Client: An arginine on a loop stands out at this site on thiosulfate sulfurtransferase from Flavobacterium.

The target sequence is: MKSKILFSTIFFFTLFFSYAQIKTVEVNAFAKEIKTTQKPQILDVRTPEEFAGGHIDNAANIDWQNENFVKNTEKLDKNKPVYVYCRSGKRSLKASEKLEELGFKKIYNLDGGYLQWNAESTKTAK

The starting minibinder is: SKIEKLKKEVKNLEDDAIYLFRLAKKYPKDKKARELYRETKIKFNIVMIKLFIAIIELEKEEQ

Modelled complex:
Amino acid sequence: MKSKILFSTIFFFTLFFSYAQIKTVEVNAFAKEIKTTQKPQILDVRTPEEFAGGHIDNAANIDWQNENFVKNTEKLDKNKPVYVYCRSGKRSLKASEKLEELGFKKIYNLDGGYLQWNAESTKTAK
Amino acid sequence: SKIEKLKKEVKNLEDDAIYLFRLAKKYPKDKKARELYRETKIKFNIVMIKLFIAIIELEKEEQ
Repeated sequence: MKSKILFSTIFFFTLFFSYAQIKTVEVNAFAKEIKTTQKPQILDVRTPEEFAGGHIDNAANIDWQNENFVKNTEKLDKNKPVYVYCRSGKRSLKASEKLEELGFKKIYNLDGGYLQWNAESTKTAK
Repeated sequence: SKIEKLKKEVKNLEDDAIYLFRLAKKYPKDKKARELYRETKIKFNIVMIKLFIAIIELEKEEQ
């Protein structure tokens, strides 16, 4: 009864807490998720200059490196999926971790960022 | 400022290169990730040189 029950209880508890809401997905999976979601919350966490140079359609720009990042995300719905990307995936992973801390339930991070998105887009569409 | 913008871009390019190197290792058949890594390294070096020049120019103006 002692250690076996305790380990089973701890495993369920840790599994429950480790039920991570951040999924880092490749470009094709990211695109598919967005396409099948009505009015998806797409978050570009790059600088405004990077955003102006090209971005995913319907993305909102909230710069991760801006001191008001947390305040600027208050308008997002924490109970709906958020699709986060940056240039390569590093800033957006950091932003995703912050969003999880803020209570966002489902977060998709784009592996390879806008660099991979743009490369794939030029292959298949104009 | 010019120097602060360049410092930020250097940091972002360094982070990009680290991330893209990891991505290229994770998906070794994906040539695009390796290509992006190499391009990012080149841009990092260029921006580092621009930053160094900007710092030297500022120091000359203070003289």

Consultant: That is the target's Arg87, on a surface of loops and helices. Every structure, gain, loss and tie here is a computational estimate, not a measurement. Each mutant is compared with the parent, the best design so far.

Client: Does the binder attach better after L13I?

Consultant: No, it is predicted to attach less well. This moves a side-chain branch closer to the backbone of the binder's first helix, but neither design has a reliable pose to explain the drop.

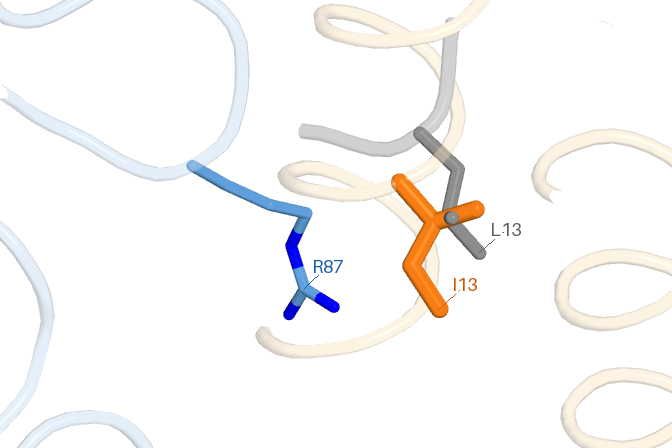
L13I near target Arg87, with the old side chain gray, the new one orange and target residues blue. Each close-up shows one of several predicted models, with close polar atoms joined by dashes; the text goes by what most predictions agree on, which may be fewer bonds.

Client: I'm deciding whether to order E9D/N12V. Is it better or worse?

Consultant: Worse; predicted binding drops. One mutation shortens an acid and the other removes an amide from the first helix. The pose stays uncertain, and their effects can't be separated.

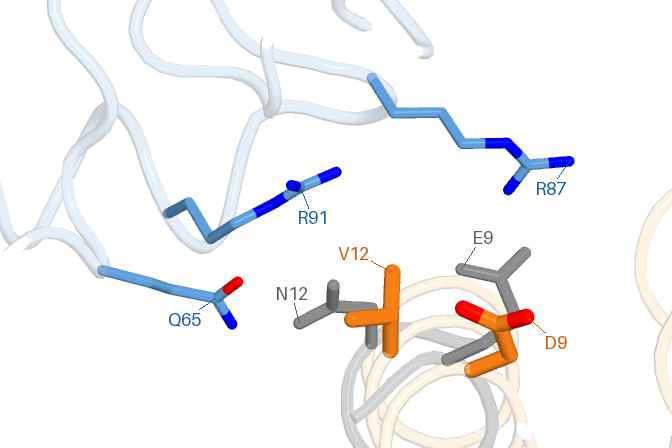
E9D/N12V with target Gln65, Arg87 and Arg91.

Client: How should L13E rank against the parent?

Consultant: Below it, by prediction. An acid replaces a hydrophobic side chain, again with no dependable contacts to interpret.

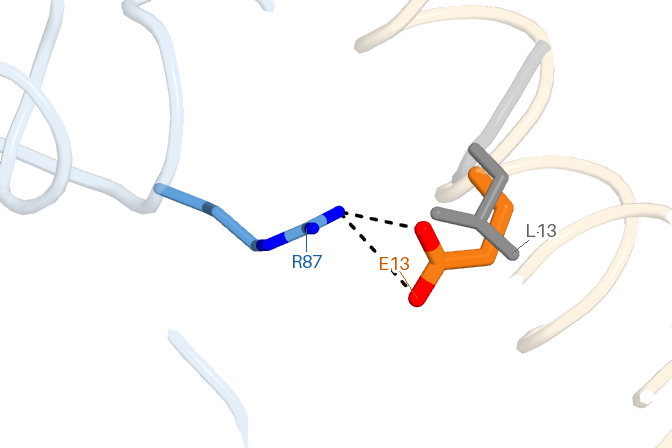
L13E beside target Arg87.

Client: So if I introduce D16N, does binding go down?

Consultant: Yes, modelled binding drops. This first-helix residue keeps its size and loses its charge, but the binder's placement is too uncertain to say why that matters.

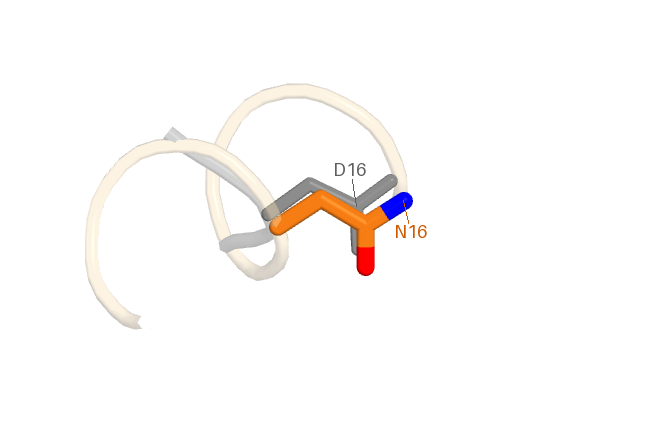
D16N, with the old binder overlaid on the new pose and no target residue near enough to draw.

Client: Is L36F/K43E worse at binding than the parent?

Consultant: No, it is predicted to be far better, and becomes the parent. A credible pose appears. On the binder's second helix, Phe36 rests against target Leu115 and Gln116, while Glu43 forms a salt bridge with target Arg87. An acid plausibly suits that arginine better than lysine does, though the mutations arrive together and neither can take sole credit.

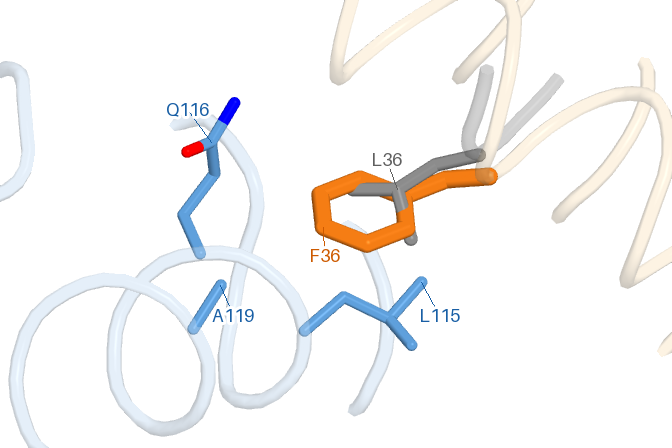
L36F with target Leu115, Gln116 and Ala119.

Client: Is F36D an upgrade?

Consultant: More of a sidegrade in the predictions, so Phe36 stays. Aspartate still meets target Leu115 but lets go of Gln116. Binder Lys32 gains contact with target Ala119, and binder Asp16 loses its salt bridge to target Arg91. The ring seems dispensable, which hints that Glu43 matters more.

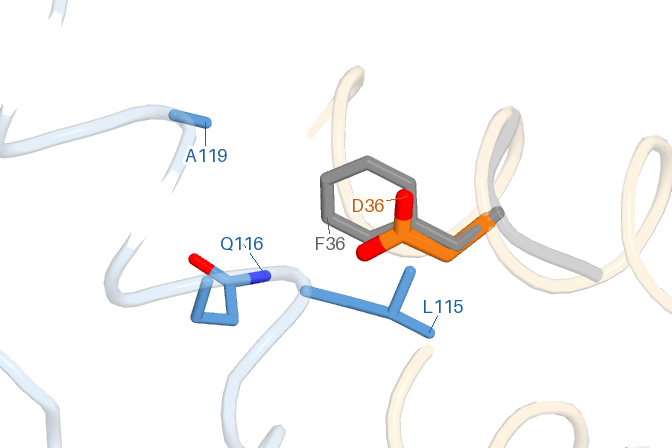
F36D with target Leu115, Gln116 and Ala119.

Client: Does N12H/Y19F make it attach better?

Consultant: No, it is expected to attach far less well. In the parent, Asn12 hydrogen-bonds to target Gln65 and leans on Arg91. Binder Tyr19 lies across target Ser88, Gly89 and Lys90 and hydrogen-bonds to Asp111. The mutant has no trustworthy pose; the bulkier histidine, the missing hydroxyl or both could be responsible.

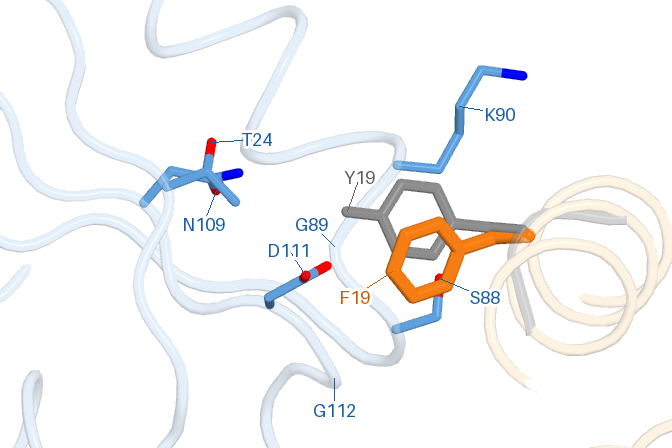
Y19F overlaid on the parent's pose, with target residues including Ser88, Gly89, Lys90 and Asp111.

Client: Would ordering L23K get me a better or worse binder?

Consultant: Better; predicted binding improves, and it becomes the parent. Leu23, on the first helix, only grazes target Asp111, Gly112 and Gln116. Lysine forms a salt bridge with Asp111, the likely benefit.

Other contacts shift too. Binder Lys5, Lys8 and Leu13 settle against target Glu49, Thr47 and Arg87, respectively. Binder Tyr19 loses its hydrogen bond to Asp111, and binder Asp16 loses its packing against Arg87 and its salt bridge to Arg91.

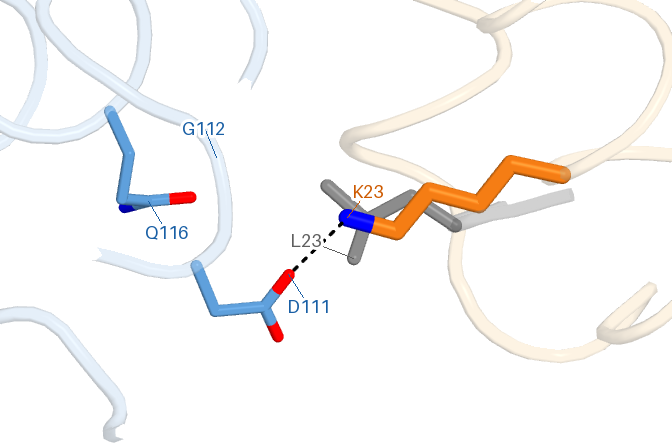
L23K with target Asp111, Gly112 and Gln116.

Client: Where does K5I rank?

Consultant: Above the parent in predicted binding, so it is carried forward. Near the start of the first helix, Lys5 both touches target Glu49 and forms a salt bridge with it; isoleucine keeps only the packing. The contacts don't explain the gain, though exposed salt bridges often contribute little because water competes for the charges.

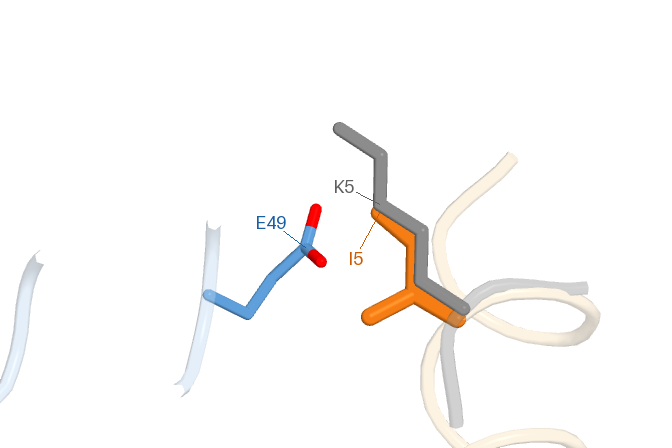
K5I beside target Glu49.

Client: If I introduce L13N, does binding go down?

Consultant: Yes, the computed drop is large. Binder Leu13 lies against target Arg87, which asparagine hardly reaches, and binder Glu43 loses its salt bridge to that arginine. Binder Asp16 pairs with target Arg91 but also comes close to the like charge of Glu50. Leucine may help hold Arg87 where Glu43 can engage it.

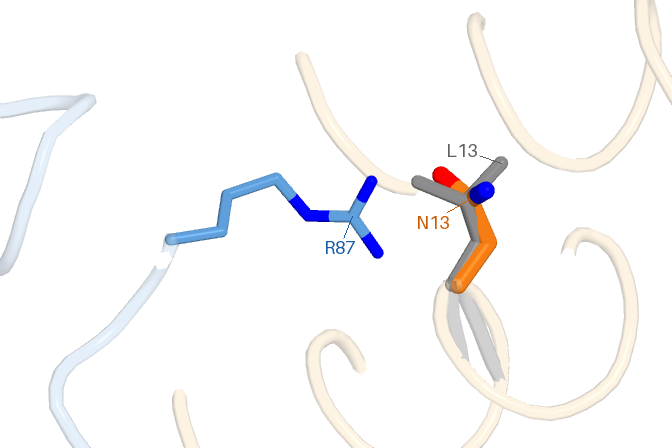
L13N beside target Arg87.

Client: Is R22K worse than the parent?

Consultant: No, it is predicted to be equivalent, and Arg22 stays. Neither side chain at this first-helix position keeps lasting contact with the target, and the charge is unchanged.

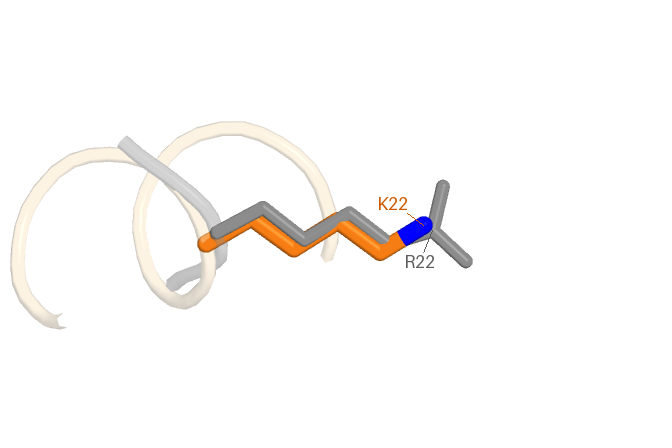
R22K, with no target residue near enough to draw.

Client: Is L13V an upgrade?

Consultant: No, a predicted downgrade. Valine is hydrophobic but shorter, and loses leucine's contact with target Arg87. Since isoleucine also fares worse in the starting design, this position seems to need leucine's particular shape and reach.

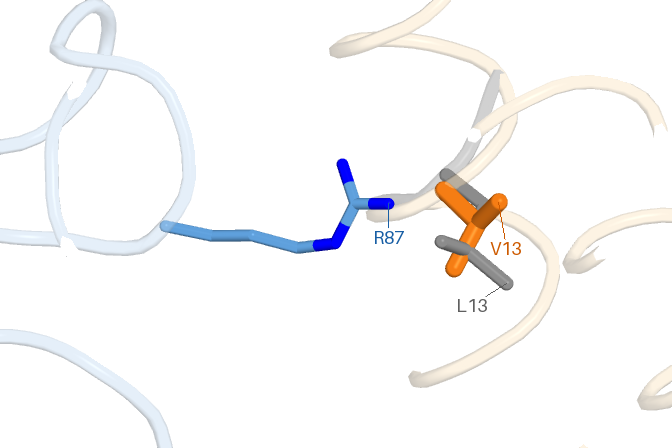
L13V beside target Arg87.

Client: After N12D, does the binder attach better?

Consultant: No, far less well in the model. Aspartate keeps the hydrogen bond to target Gln65, but gives up the packing on Arg91 and puts a negative charge near target Glu50, probably a repulsive pairing. Binder Lys8 also comes away from Gln65.

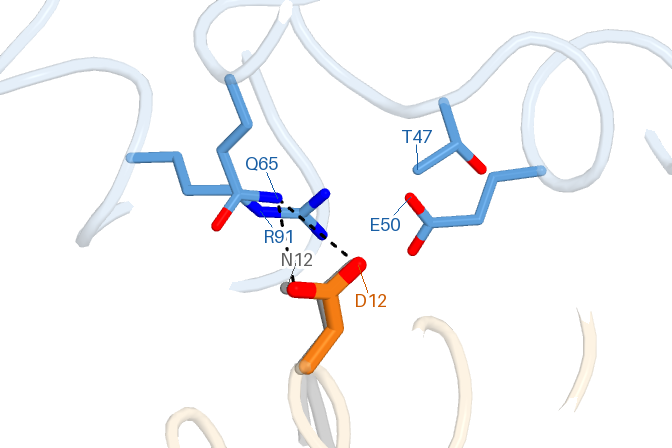
N12D with target Thr47, Glu50, Gln65 and Arg91.

Client: I'm considering ordering N12E. Better or worse?

Consultant: Much worse; predicted binding falls sharply. Glutamate preserves asparagine's contacts with target Gln65 and Arg91, even adding a salt bridge to the arginine. However, binder Lys8 leaves Gln65 and binder Asp15 leaves target Lys90. Both acids disturb neighboring contacts, suggesting that a small neutral amide fits this spot better.

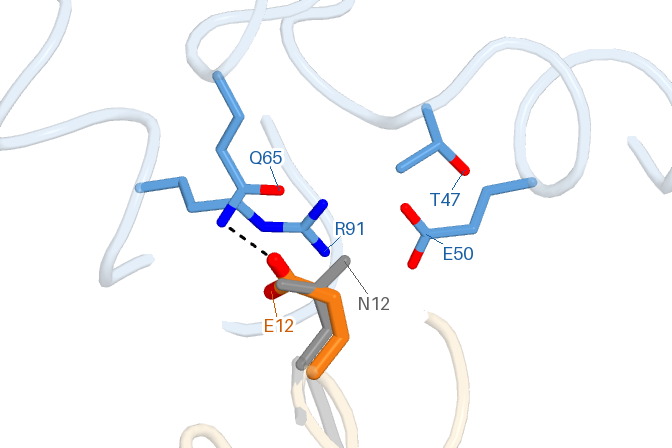
N12E with target Thr47, Glu50, Gln65 and Arg91.

Client: How does D15E rank?

Consultant: Level with the parent, by prediction, so Asp15 stays. Both acids rest against target Lys90 from the first helix. The longer glutamate adds a salt bridge, with no evident benefit.

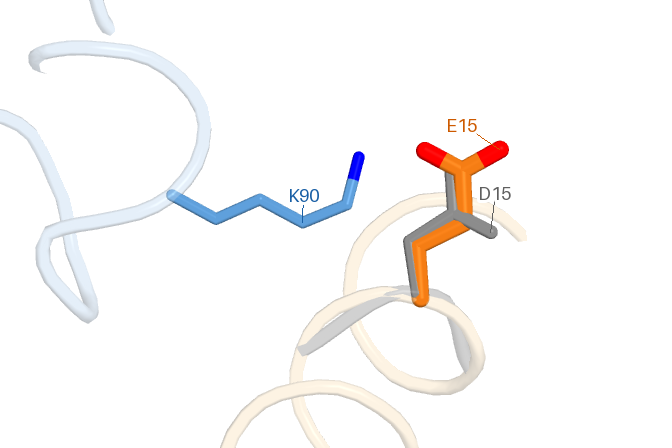
D15E beside target Lys90.

Client: And with D16E, does binding go down?

Consultant: Yes, it is predicted to drop a long way. Binder Asp16 makes a salt bridge with target Arg87, and both touches and hydrogen-bonds to Ser88. Glutamate keeps the polar links, adding a bond to the Ser88 backbone and packing on Arg87. But binder Asn12, Leu13 and Asp15 lose their packing on target Arg91, Arg87 and Lys90, respectively. The extra length may prop the helix away from the loop.

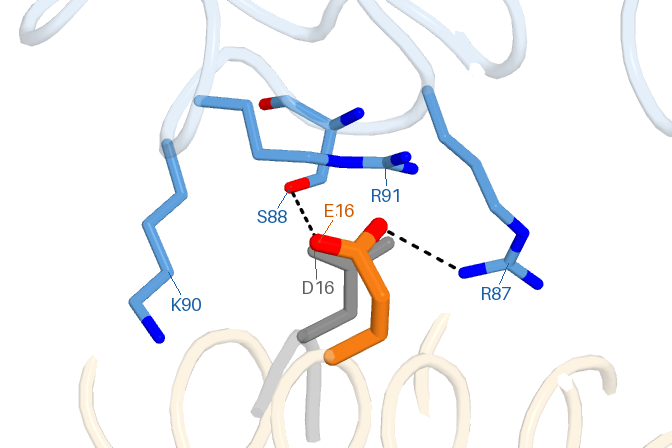
D16E with target Arg87, Ser88, Lys90 and Arg91.

Client: Is D16N/F36I worse than the parent?

Consultant: Yes, far worse in the predictions, with no reliable pose left. In the parent, Asp16 engages target Arg87 and Ser88, while Phe36 covers target Leu115, Gln116 and Ala119. Losing the charge is the likelier cause, since D16N alone hurts the starting design and position 36 tolerates aspartate, but isoleucine's share is unknown.

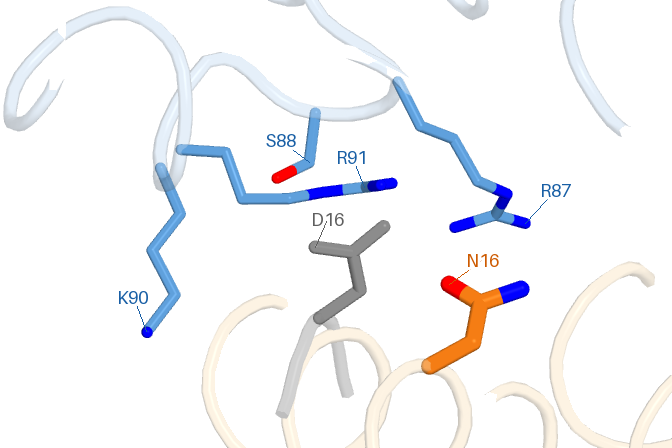
D16N overlaid on the parent's pose, with target Arg87, Ser88, Lys90 and Arg91.

Client: Which design comes out best overall?

Consultant: The one carrying K5I/L23K/L36F/K43E. It is predicted to bind far better than the start, with a confidently modelled interface.

Its sequence is: SKIEILKKEVKNLEDDAIYLFRKAKKYPKDKKAREFYRETKIEFNIVMIKLFIAIIELEKEEQ

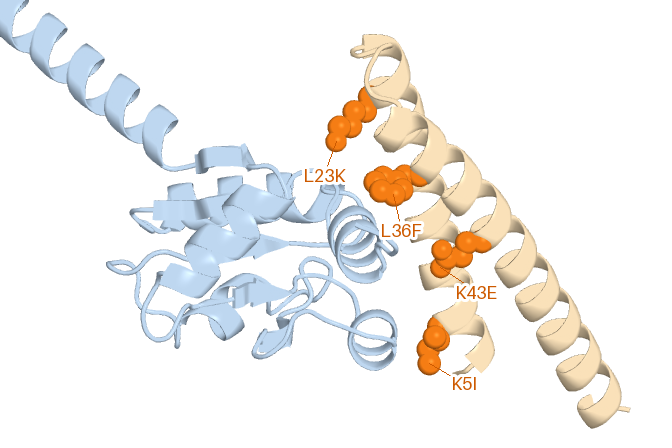
The final complex, with the target pale blue, the binder pale orange and side chains that differ from the start as orange spheres.

Client: What does this target want from a binder?

Consultant: The predictions favor surrounding target Arg87 with a short acid at binder position 16, another acid at 43 and leucine at 13. Binder Thr40 also hydrogen-bonds to it, though that position is untested.

Along the first helix, they favor neutral Asn12 against target Gln65 and Arg91, Lys23 opposite target Asp111, and isoleucine over lysine at position 5. Binder Tyr19 covers the target loop from Ser88 to Lys90, while binder Leu20 meets Ser88 and binder Lys8 pairs with target Asp63; none of these is tested alone. Binder positions 15, 22 and 36 each tolerate some change.

The predictions argue against acids at 12, lengthening or neutralizing Asp16, and replacing Leu13 with polar or beta-branched residues. Above all, they favor a snug fit along the loop over an extra salt bridge or hydrogen bond that costs neighboring contacts.